Mutating a helical minibinder against a Pontibacter STAS/SEC14 domain-containing protein

The starting design is an 82-residue minibinder that rests its first and third helices against a STAS/SEC14 domain-containing protein from Pontibacter. All structures and binding effects here are computed from modelled interfaces rather than measured.

Target: MRTKTFEKVLDSEYVTIRHCPDERLLWNEWKGAIPSGKLRAAVRFASEYVAANNIELILADFSRMHAPSREDQVWIARTGARILQHSKLRKVANLTSSDIFGQIALETIYDIAAETPLPCEVRNFISEQSAAEWLYSKER

Starting binder: NKEEEREKKLKNIEKNYKQLLKLIEEMGDEEEIEELKKVWEEFQKNPDSEDSHEKILRVFKRRLKRVLDKADKEEEEEEEEQ

Here is the predicted structure of the unmutated complex.
Amino acid sequence: MRTKTFEKVLDSEYVTIRHCPDERLLWNEWKGAIPSGKLRAAVRFASEYVAANNIELILADFSRMHAPSREDQVWIARTGARILQHSKLRKVANLTSSDIFGQIALETIYDIAAETPLPCEVRNFISEQSAAEWLYSKER
Amino acid sequence: NKEEEREKKLKNIEKNYKQLLKLIEEMGDEEEIEELKKVWEEFQKNPDSEDSHEKILRVFKRRLKRVLDKADKEEEEEEEEQ
Repeated sequence: MRTKTFEKVLDSEYVTIRHCPDERLLWNEWKGAIPSGKLRAAVRFASEYVAANNIELILADFSRMHAPSREDQVWIARTGARILQHSKLRKVANLTSSDIFGQIALETIYDIAAETPLPCEVRNFISEQSAAEWLYSKER
Repeated sequence: NKEEEREKKLKNIEKNYKQLLKLIEEMGDEEEIEELKKVWEEFQKNPDSEDSHEKILRVFKRRLKRVLDKADKEEEEEEEEQ
């Protein structure tokens, strides 16, 4: 991540989304307890950006984000999956903290999203280095 | 600095324990309270093993998921009765 050139495409109190066009990579950082309306708007923006810009790789950092409500988890999962199912996305690496509430929320989101076939593999990491190594591995 | 990293990991595990215990206490699940406390007591006997850290967090996650599933079922039953 440190050697790549990124453009900020969204930057707010709660979320920073960066795009590396050369790598077709999106780097999303989420922070804090995000109000439902702002969370849903940011997730929709990010998902639509992925589809519109042929993003293939995502590094999504949730390590500083509080777990969203159950209702928001369901909304995120279904809305994200609907938008992303026909995208060029290949790999999603999620960074989590060691907070079990956040880890369970993320797992729940992806369990619900699996109701829709997604074109990507998803893996969860605590280490940014491990996530980067997997994102750029030659796995398909 | 390994001592500082170890203490940071132990503080995080204790934080997860306390948050999970508080949730279970709010639900009034007496059996789950007792079982979680036993898991915590067993961990405290040998808290410095790296395997112990990963193992206890997995146990906490499993118990948290069970508690959240119970809450979802209770909410569904209340909606059906109304």

On the binder's helix 1, Asn12 and Asn16 hydrogen-bond to the target around loop residue Ser98, while Gln19 and Leu23 lie against target Phe101. On helix 3, Lys61 and Leu64 cover a target helix bearing Ile100 and Ile104, and Asp72 pairs with target Arg70. All mutations are in the binder, and each mutant is built from and compared with the best design so far.

1. Leu20 on helix 1 grazes target Phe101. On helix 3, Phe60 grazes target Ile100, and Leu64 packs against target Ile100, Phe101 and Ile104. Is L20R/F60N/L64E expected to keep, gain or lose binding? Prediction: It likely loses a great deal, and no reliable pose emerges. Polar groups probably suit this greasy patch poorly, though the mutations share the blame.

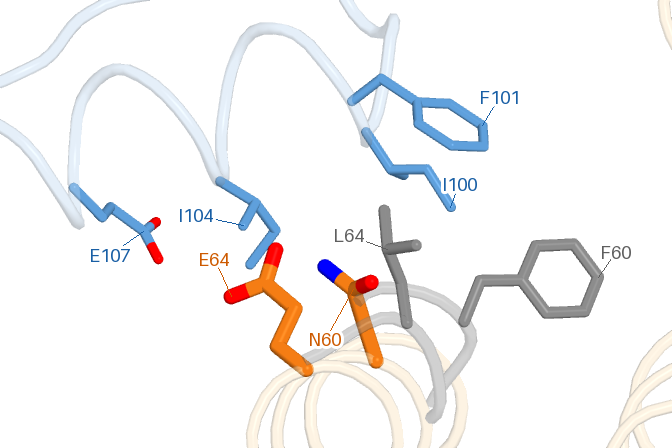
L64E and F60N, overlaid on the earlier pose near target Ile100, Phe101 and Ile104, with old side chains gray, new ones orange and target residues blue. The close-ups each come from a single predicted structure, whose polar contacts are dashed; a bond that most other predictions lack is treated as absent in the text.

2. Asp72 on helix 3 leans on target Arg70 and forms a salt bridge with it. Would D72E be worth keeping? Prediction: Not especially; binding barely changes, so Asp72 stays. Glutamate retains the salt bridge, suggesting that either acid can reach the flexible arginine.

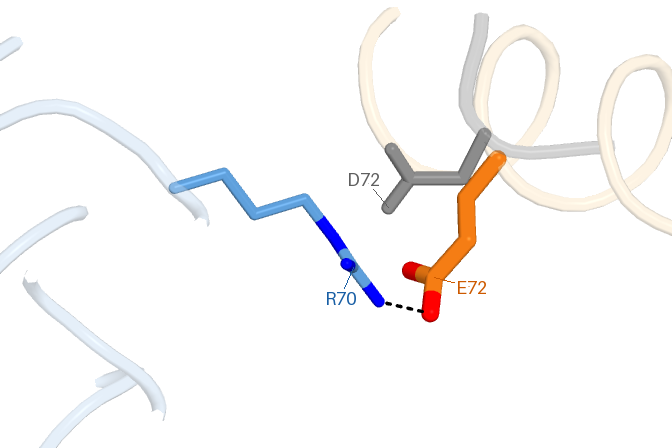
D72E beside target Arg70.

3. Asn12 on helix 1 hydrogen-bonds to target Ser98. Is N12H better, worse or the same for binding? Prediction: Worse, with no dependable pose. A rigid ring may fit this loop less well than an amide does.

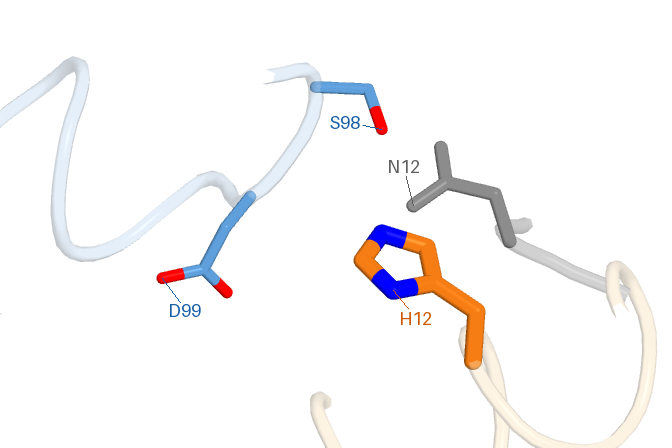
N12H beside target Ser98 and Asp99.

4. Leu64 sits among target Ile100, Phe101 and Ile104. What is expected of binding with L64N? Prediction: A large loss, and the binder's placement becomes uncertain. Asparagine is near leucine in size, so the likely cost is burying an amide among side chains that cannot hydrogen-bond to it.

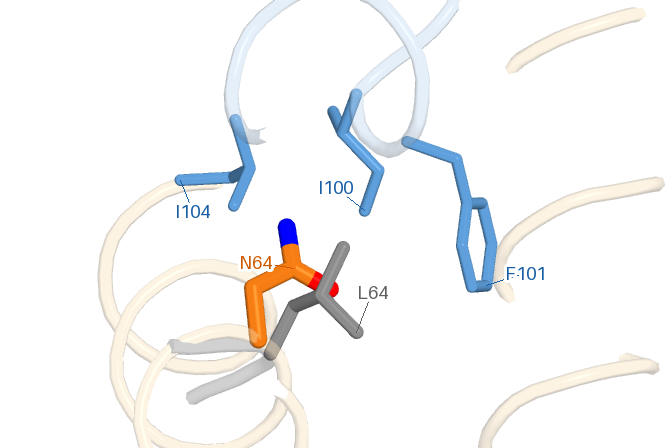
L64N, overlaid on the earlier pose near target Ile100, Phe101 and Ile104.

5. Would L64M, at that same contact with target Ile100, Phe101 and Ile104, be worth adopting? Prediction: No, binding declines, though less than with asparagine. The pose is again unreliable. Methionine is hydrophobic but unbranched and flexible, so shape seems to matter as well as polarity.

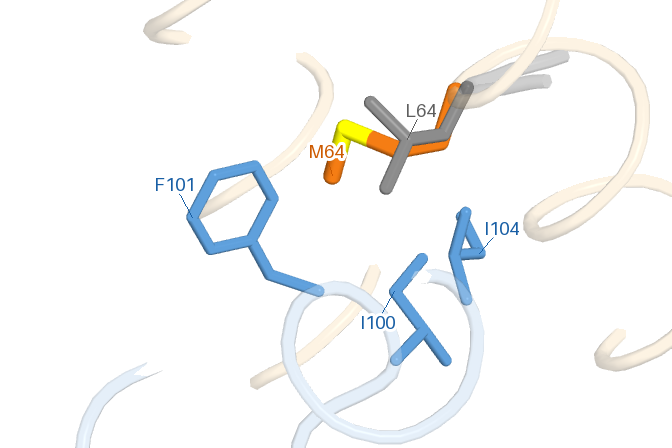
L64M among target Ile100, Phe101 and Ile104.

6. Gln19 on helix 1 rests on target Phe101. How does Q19K compare for binding? Prediction: Better, and it becomes the best design so far. Lys19 still lies against the ring and adds a salt bridge to target Asp99. Its hydrocarbon stem and charged tip plausibly suit this pairing of aromatic and acidic neighbours.

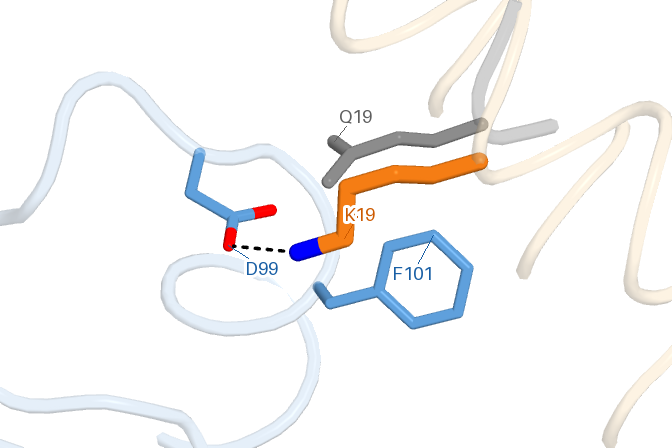
Q19K with target Asp99 and Phe101.

7. Asn12 hydrogen-bonds to target Ser98, Leu23 packs against target Phe101, and Leu68 on helix 3 brushes target Ile104. Should N12Y/L23V/L68E keep, gain or lose binding? Prediction: It likely loses heavily, leaving no trustworthy pose. A bulky ring at the loop, a shorter side chain at 23 and a charge near the hydrophobic patch could each contribute.

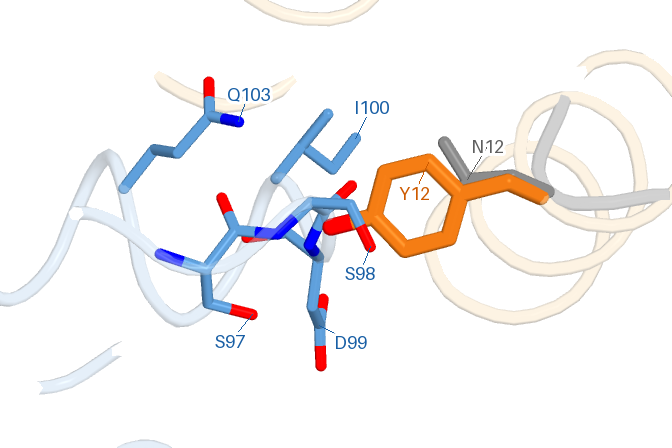
N12Y, overlaid on the earlier pose near target Ser98, Asp99 and Ile100.

8. Lys19 contacts target Asp99 and Phe101, while Leu57 and Leu68 on helix 3 lightly touch target Ile100 and Ile104, respectively. Is K19R/L57K/L68I worth keeping? Prediction: No, binding declines sharply. Arg19 preserves lysine's contacts and the other two remain peripheral, but binder Asn16 loses its hydrogen bonds to the target backbone. That may explain the drop, though no single mutation can be blamed.

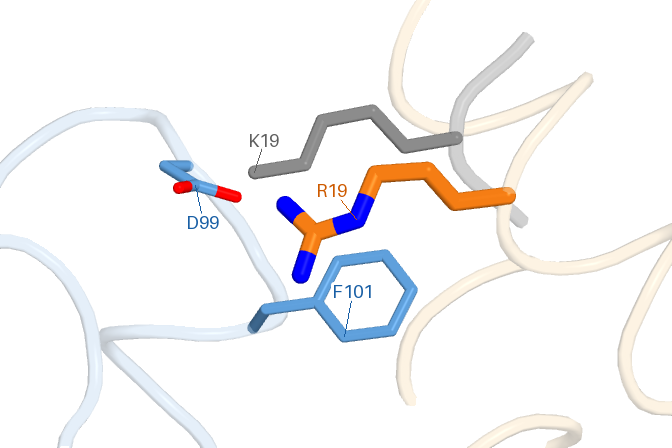
K19R with target Asp99 and Phe101.

9. Asn16 on helix 1 hydrogen-bonds to the backbone of target Ser98 and Ile100 and rests on the latter, while Leu57 and Leu68 skim the interface. Does N16K/L57V/L68Q bind better, worse or the same? Prediction: Far worse, with no settled pose. Lysine probably cannot reproduce the short amide's backbone bonds, although the other mutations may also hurt.

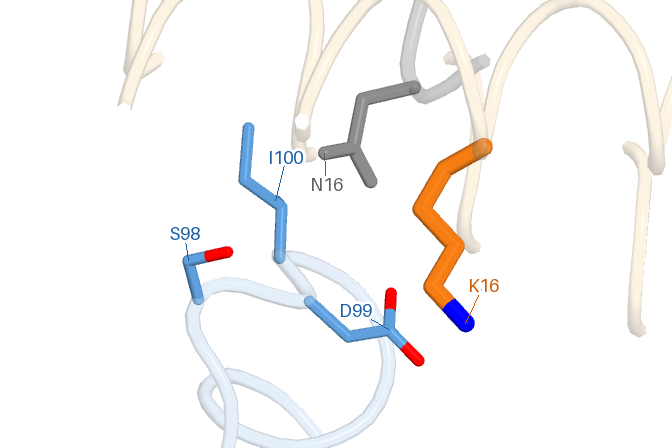
N16K near target Ser98, Asp99 and Ile100.

10. Lys22 on helix 1 has no steady target contact, and Lys65 on helix 3 just reaches target Ile104. Is K22A/K65R expected to keep, gain or lose binding? Prediction: It likely gains, and both mutations carry forward. Arg65 packs against target Ile104 and forms salt bridges with target Glu107 and Asp111, while Ala22 stays clear. Arginine's reach and broad charged tip are the likelier cause, but neither mutation is tested alone.

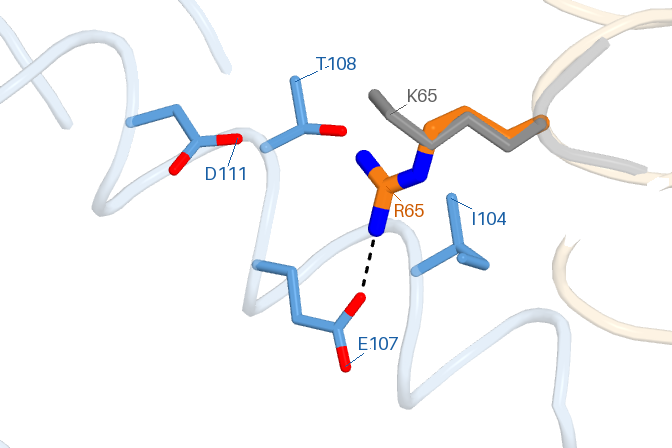
K65R with target Ile104, Glu107 and Asp111.

11. On helix 1, Glu5 and Lys9 make no lasting target contact, while Asn12 touches and hydrogen-bonds to target Ser98. Would E5R/K9T/N12Q be worth adopting? Prediction: Yes, binding improves, making this the best design so far. Gln12 lies against target Ser98 and Asp99, Thr9 grazes that serine, binder Leu57 settles onto it, and Arg5 stays free. However, the binder gives up the hydrogen bonds from position 12 to target Ser98 and from Asn16 to target Ile100, along with Lys19's salt bridge and Leu23's packing. A snugger fit around the loop may compensate, but the credit cannot be divided.

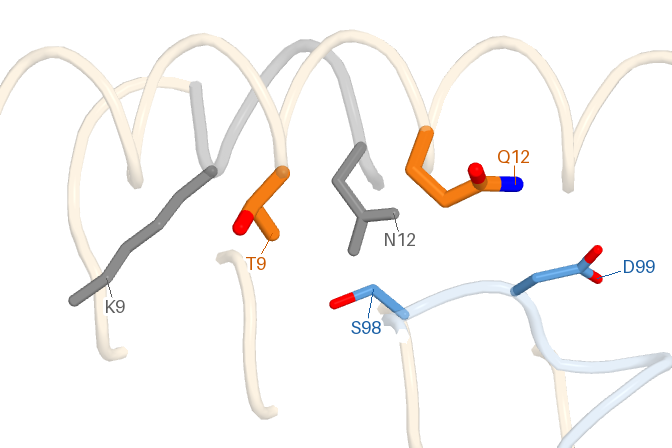
N12Q and K9T beside target Ser98 and Asp99.

12. Gln12 now lies along target Ser98 and Asp99. Is Q12H a better, worse or equal binder? Prediction: Far worse. His12 touches and hydrogen-bonds to target Ser98, and the contacts just lost by binder Asn16, Lys19 and Leu23 return, while Leu57 slips off the serine. These contacts do not explain so large a fall, but histidine has now fared worse than both amides here.

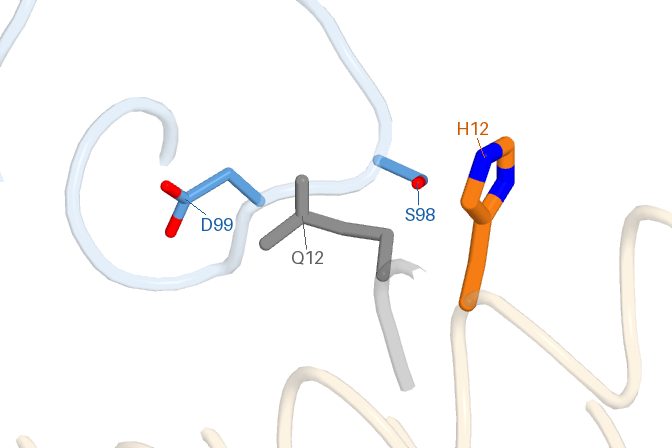
Q12H beside target Ser98 and Asp99.

13. Lys61 lies across target Ile100, Gln103 and Ile104, hydrogen-bonding to the glutamine and pairing with target Glu107. Leu64 occupies the adjacent hydrophobic patch. What should K61E/L64F do to binding? Prediction: A large loss is likely, and no convincing pose appears. Glu61 would face a like charge and Phe64 may crowd the patch; either could be responsible.

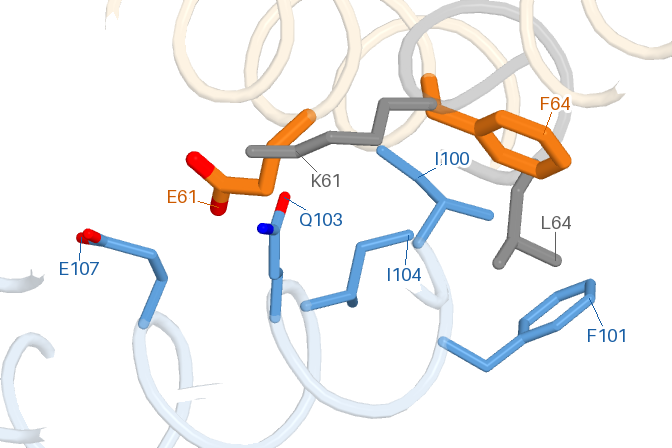
K61E and L64F near target Ile100, Phe101, Gln103, Ile104 and Glu107.

14. Thr9 grazes target Ser98, Asn16 bonds to that serine's backbone and rests on target Ile100, and Val59 on helix 3 has no steady target contact. Is T9V/N16D/V59I worth keeping? Prediction: No, binding declines. Val9 and Ile59 hold no contact, while Asp16 bonds to the backbone of target Ile100 but sits against target Asp99. Repulsion between these acids may outweigh small contacts gained by binder Gln12 and Asp72; Leu57 also leaves target Ser98.

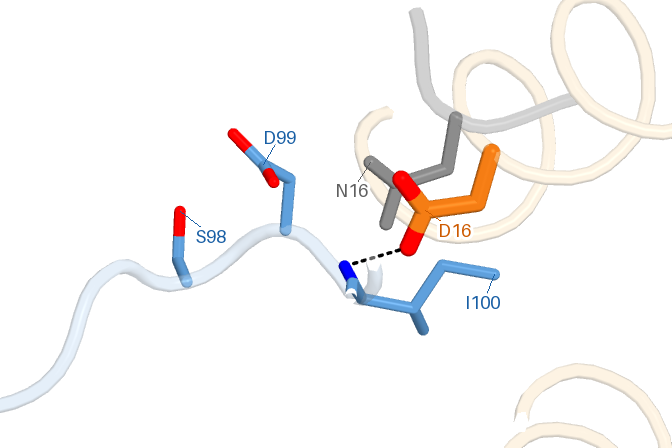
N16D, from the triple mutant, with target Ser98, Asp99 and Ile100.

15. How does N16D alone compare, replacing the amide that contacts target Ser98 and Ile100? Prediction: It binds worse. Asp16 again bonds to the backbone of target Ile100 and lies close to target Asp99, so this mutation could account for the preceding decline. Besides bringing a like charge, aspartate cannot donate a side-chain hydrogen bond, which probably costs it the link to target Ser98.

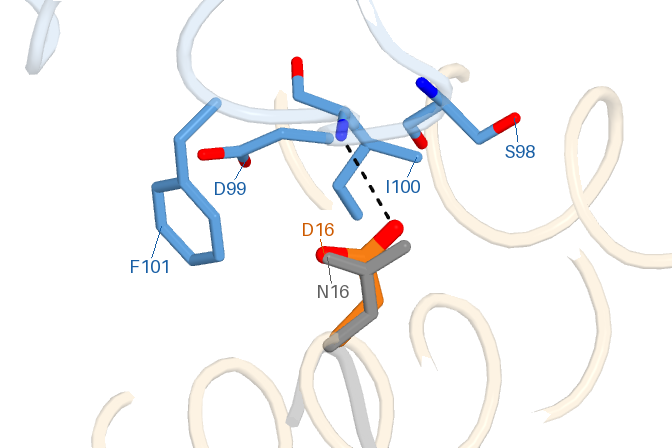
N16D alone, with target Ser98, Asp99, Ile100 and Phe101.

16. Leu57 rests on target Ser98, Phe60 brushes target Ile100, and Leu64 meets target Ile100, Phe101 and Ile104. Is L57T/F60L/L64M expected to keep, gain or lose binding? Prediction: It likely loses a lot. Met64 keeps leucine's partners, but Thr57 and Leu60 only skim target Ile100. Binder Lys19 trades target Phe101 for Asp99, Lys61 packs less fully, and Asn16 and Leu68 gain contacts. The helices may be seated less well, though the contacts give no clear cause.

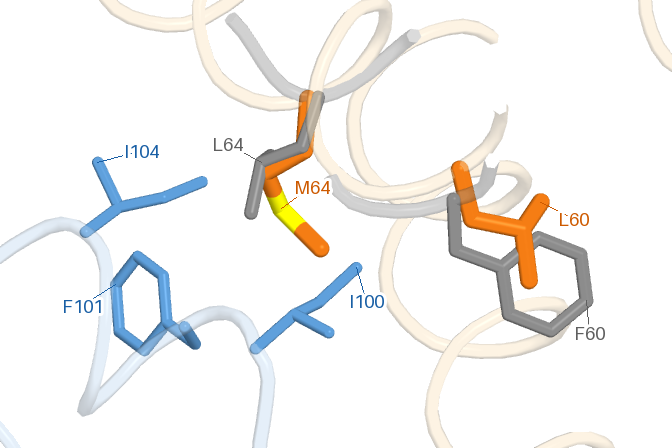
L64M and F60L near target Ile100, Phe101 and Ile104.

17. Lys61 engages target Gln103 and Glu107 and shares target Ile100 and Ile104 with Leu64. Would K61Q/L64W be worth adopting? Prediction: No, binding declines steeply and the pose is unresolved. Glutamine cannot form the salt bridge and tryptophan may be too bulky, but their effects are not separated.

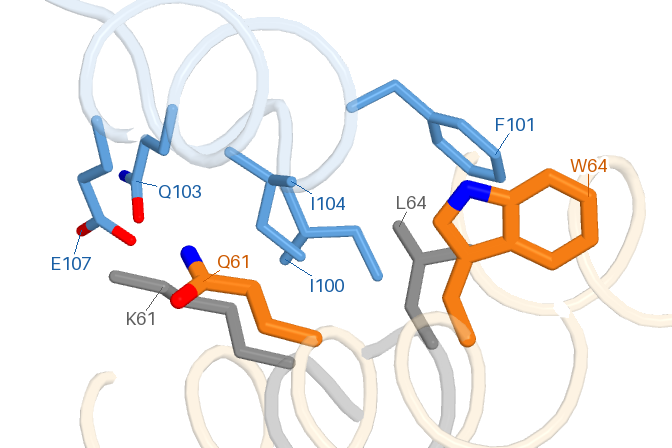
K61Q and L64W, overlaid on the earlier pose near target Ile100, Phe101, Gln103, Ile104 and Glu107.

18. Phe60 makes only glancing contact with target Ile100. Is F60R better, worse or the same for binding? Prediction: Far worse, with no credible pose. So light a contact hardly explains this. The ring may support the binder's own helix packing, or a charge may be unwelcome beside the hydrophobic patch.

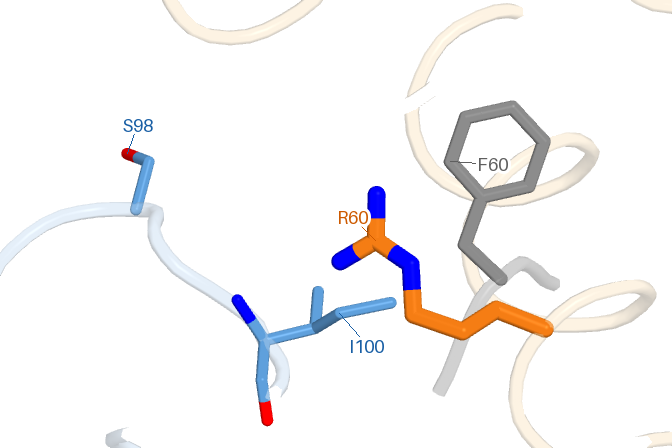
F60R, overlaid on the earlier pose near target Ser98 and Ile100.

19. Lys19 lies on target Phe101, Phe60 skims target Ile100, and Leu64 touches both as well as target Ile104. Should K19M/F60L/L64M keep, gain or lose binding? Prediction: A large loss is likely. Met19 and Leu60 retain the old contacts, but Met64 misses target Phe101. Binder Leu68 moves onto target Phe101 and Ile104, while Arg65 stops packing on the latter. F60L/L64M features in two steep declines, hinting that helix 3 needs its original hydrophobic shapes.

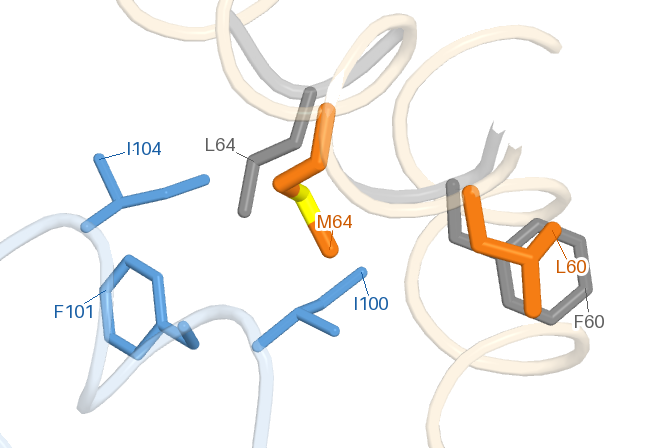
L64M and F60L, from the mutant carrying K19M, near target Ile100, Phe101 and Ile104.

The best design overall is mutant 11, which carries E5R/K9T/N12Q/Q19K/K22A/K65R. It has a confidently modelled interface and is predicted to bind far better than the start.

Final binder: NKEERREKTLKQIEKNYKKLLALIEEMGDEEEIEELKKVWEEFQKNPDSEDSHEKILRVFKRRLRRVLDKADKEEEEEEEEQ

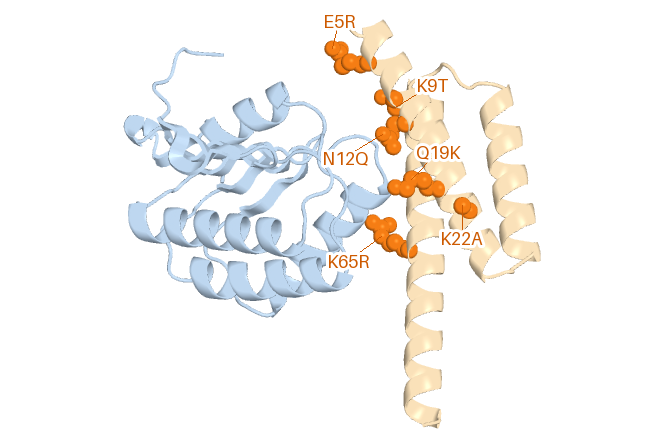
The final complex, with the target pale blue, the binder pale orange and side chains that differ from the start as orange spheres.

What does this target want from a binder? At the patch formed by target Ile100, Phe101 and Ile104, the predictions favor Leu64, with Phe60 alongside. Every mutant that alters either fares worse, including those that stay hydrophobic. Around the patch they favor long, positive side chains: Lys19 on target Phe101, and Lys61 and Arg65 crossing target Ile104 to reach Glu107, with Lys61 also bonding to Gln103.

At the loop containing target Ser98 and Asp99, the predictions favor neutral amides, Gln12 for packing and Asn16 for backbone hydrogen bonding, with Leu57 resting on the serine. They argue against histidine at binder position 12, an acid at 16, arginine at 60 and polar residues at 64 and, less directly, against large rings at 64 or removing the positive charge at 61.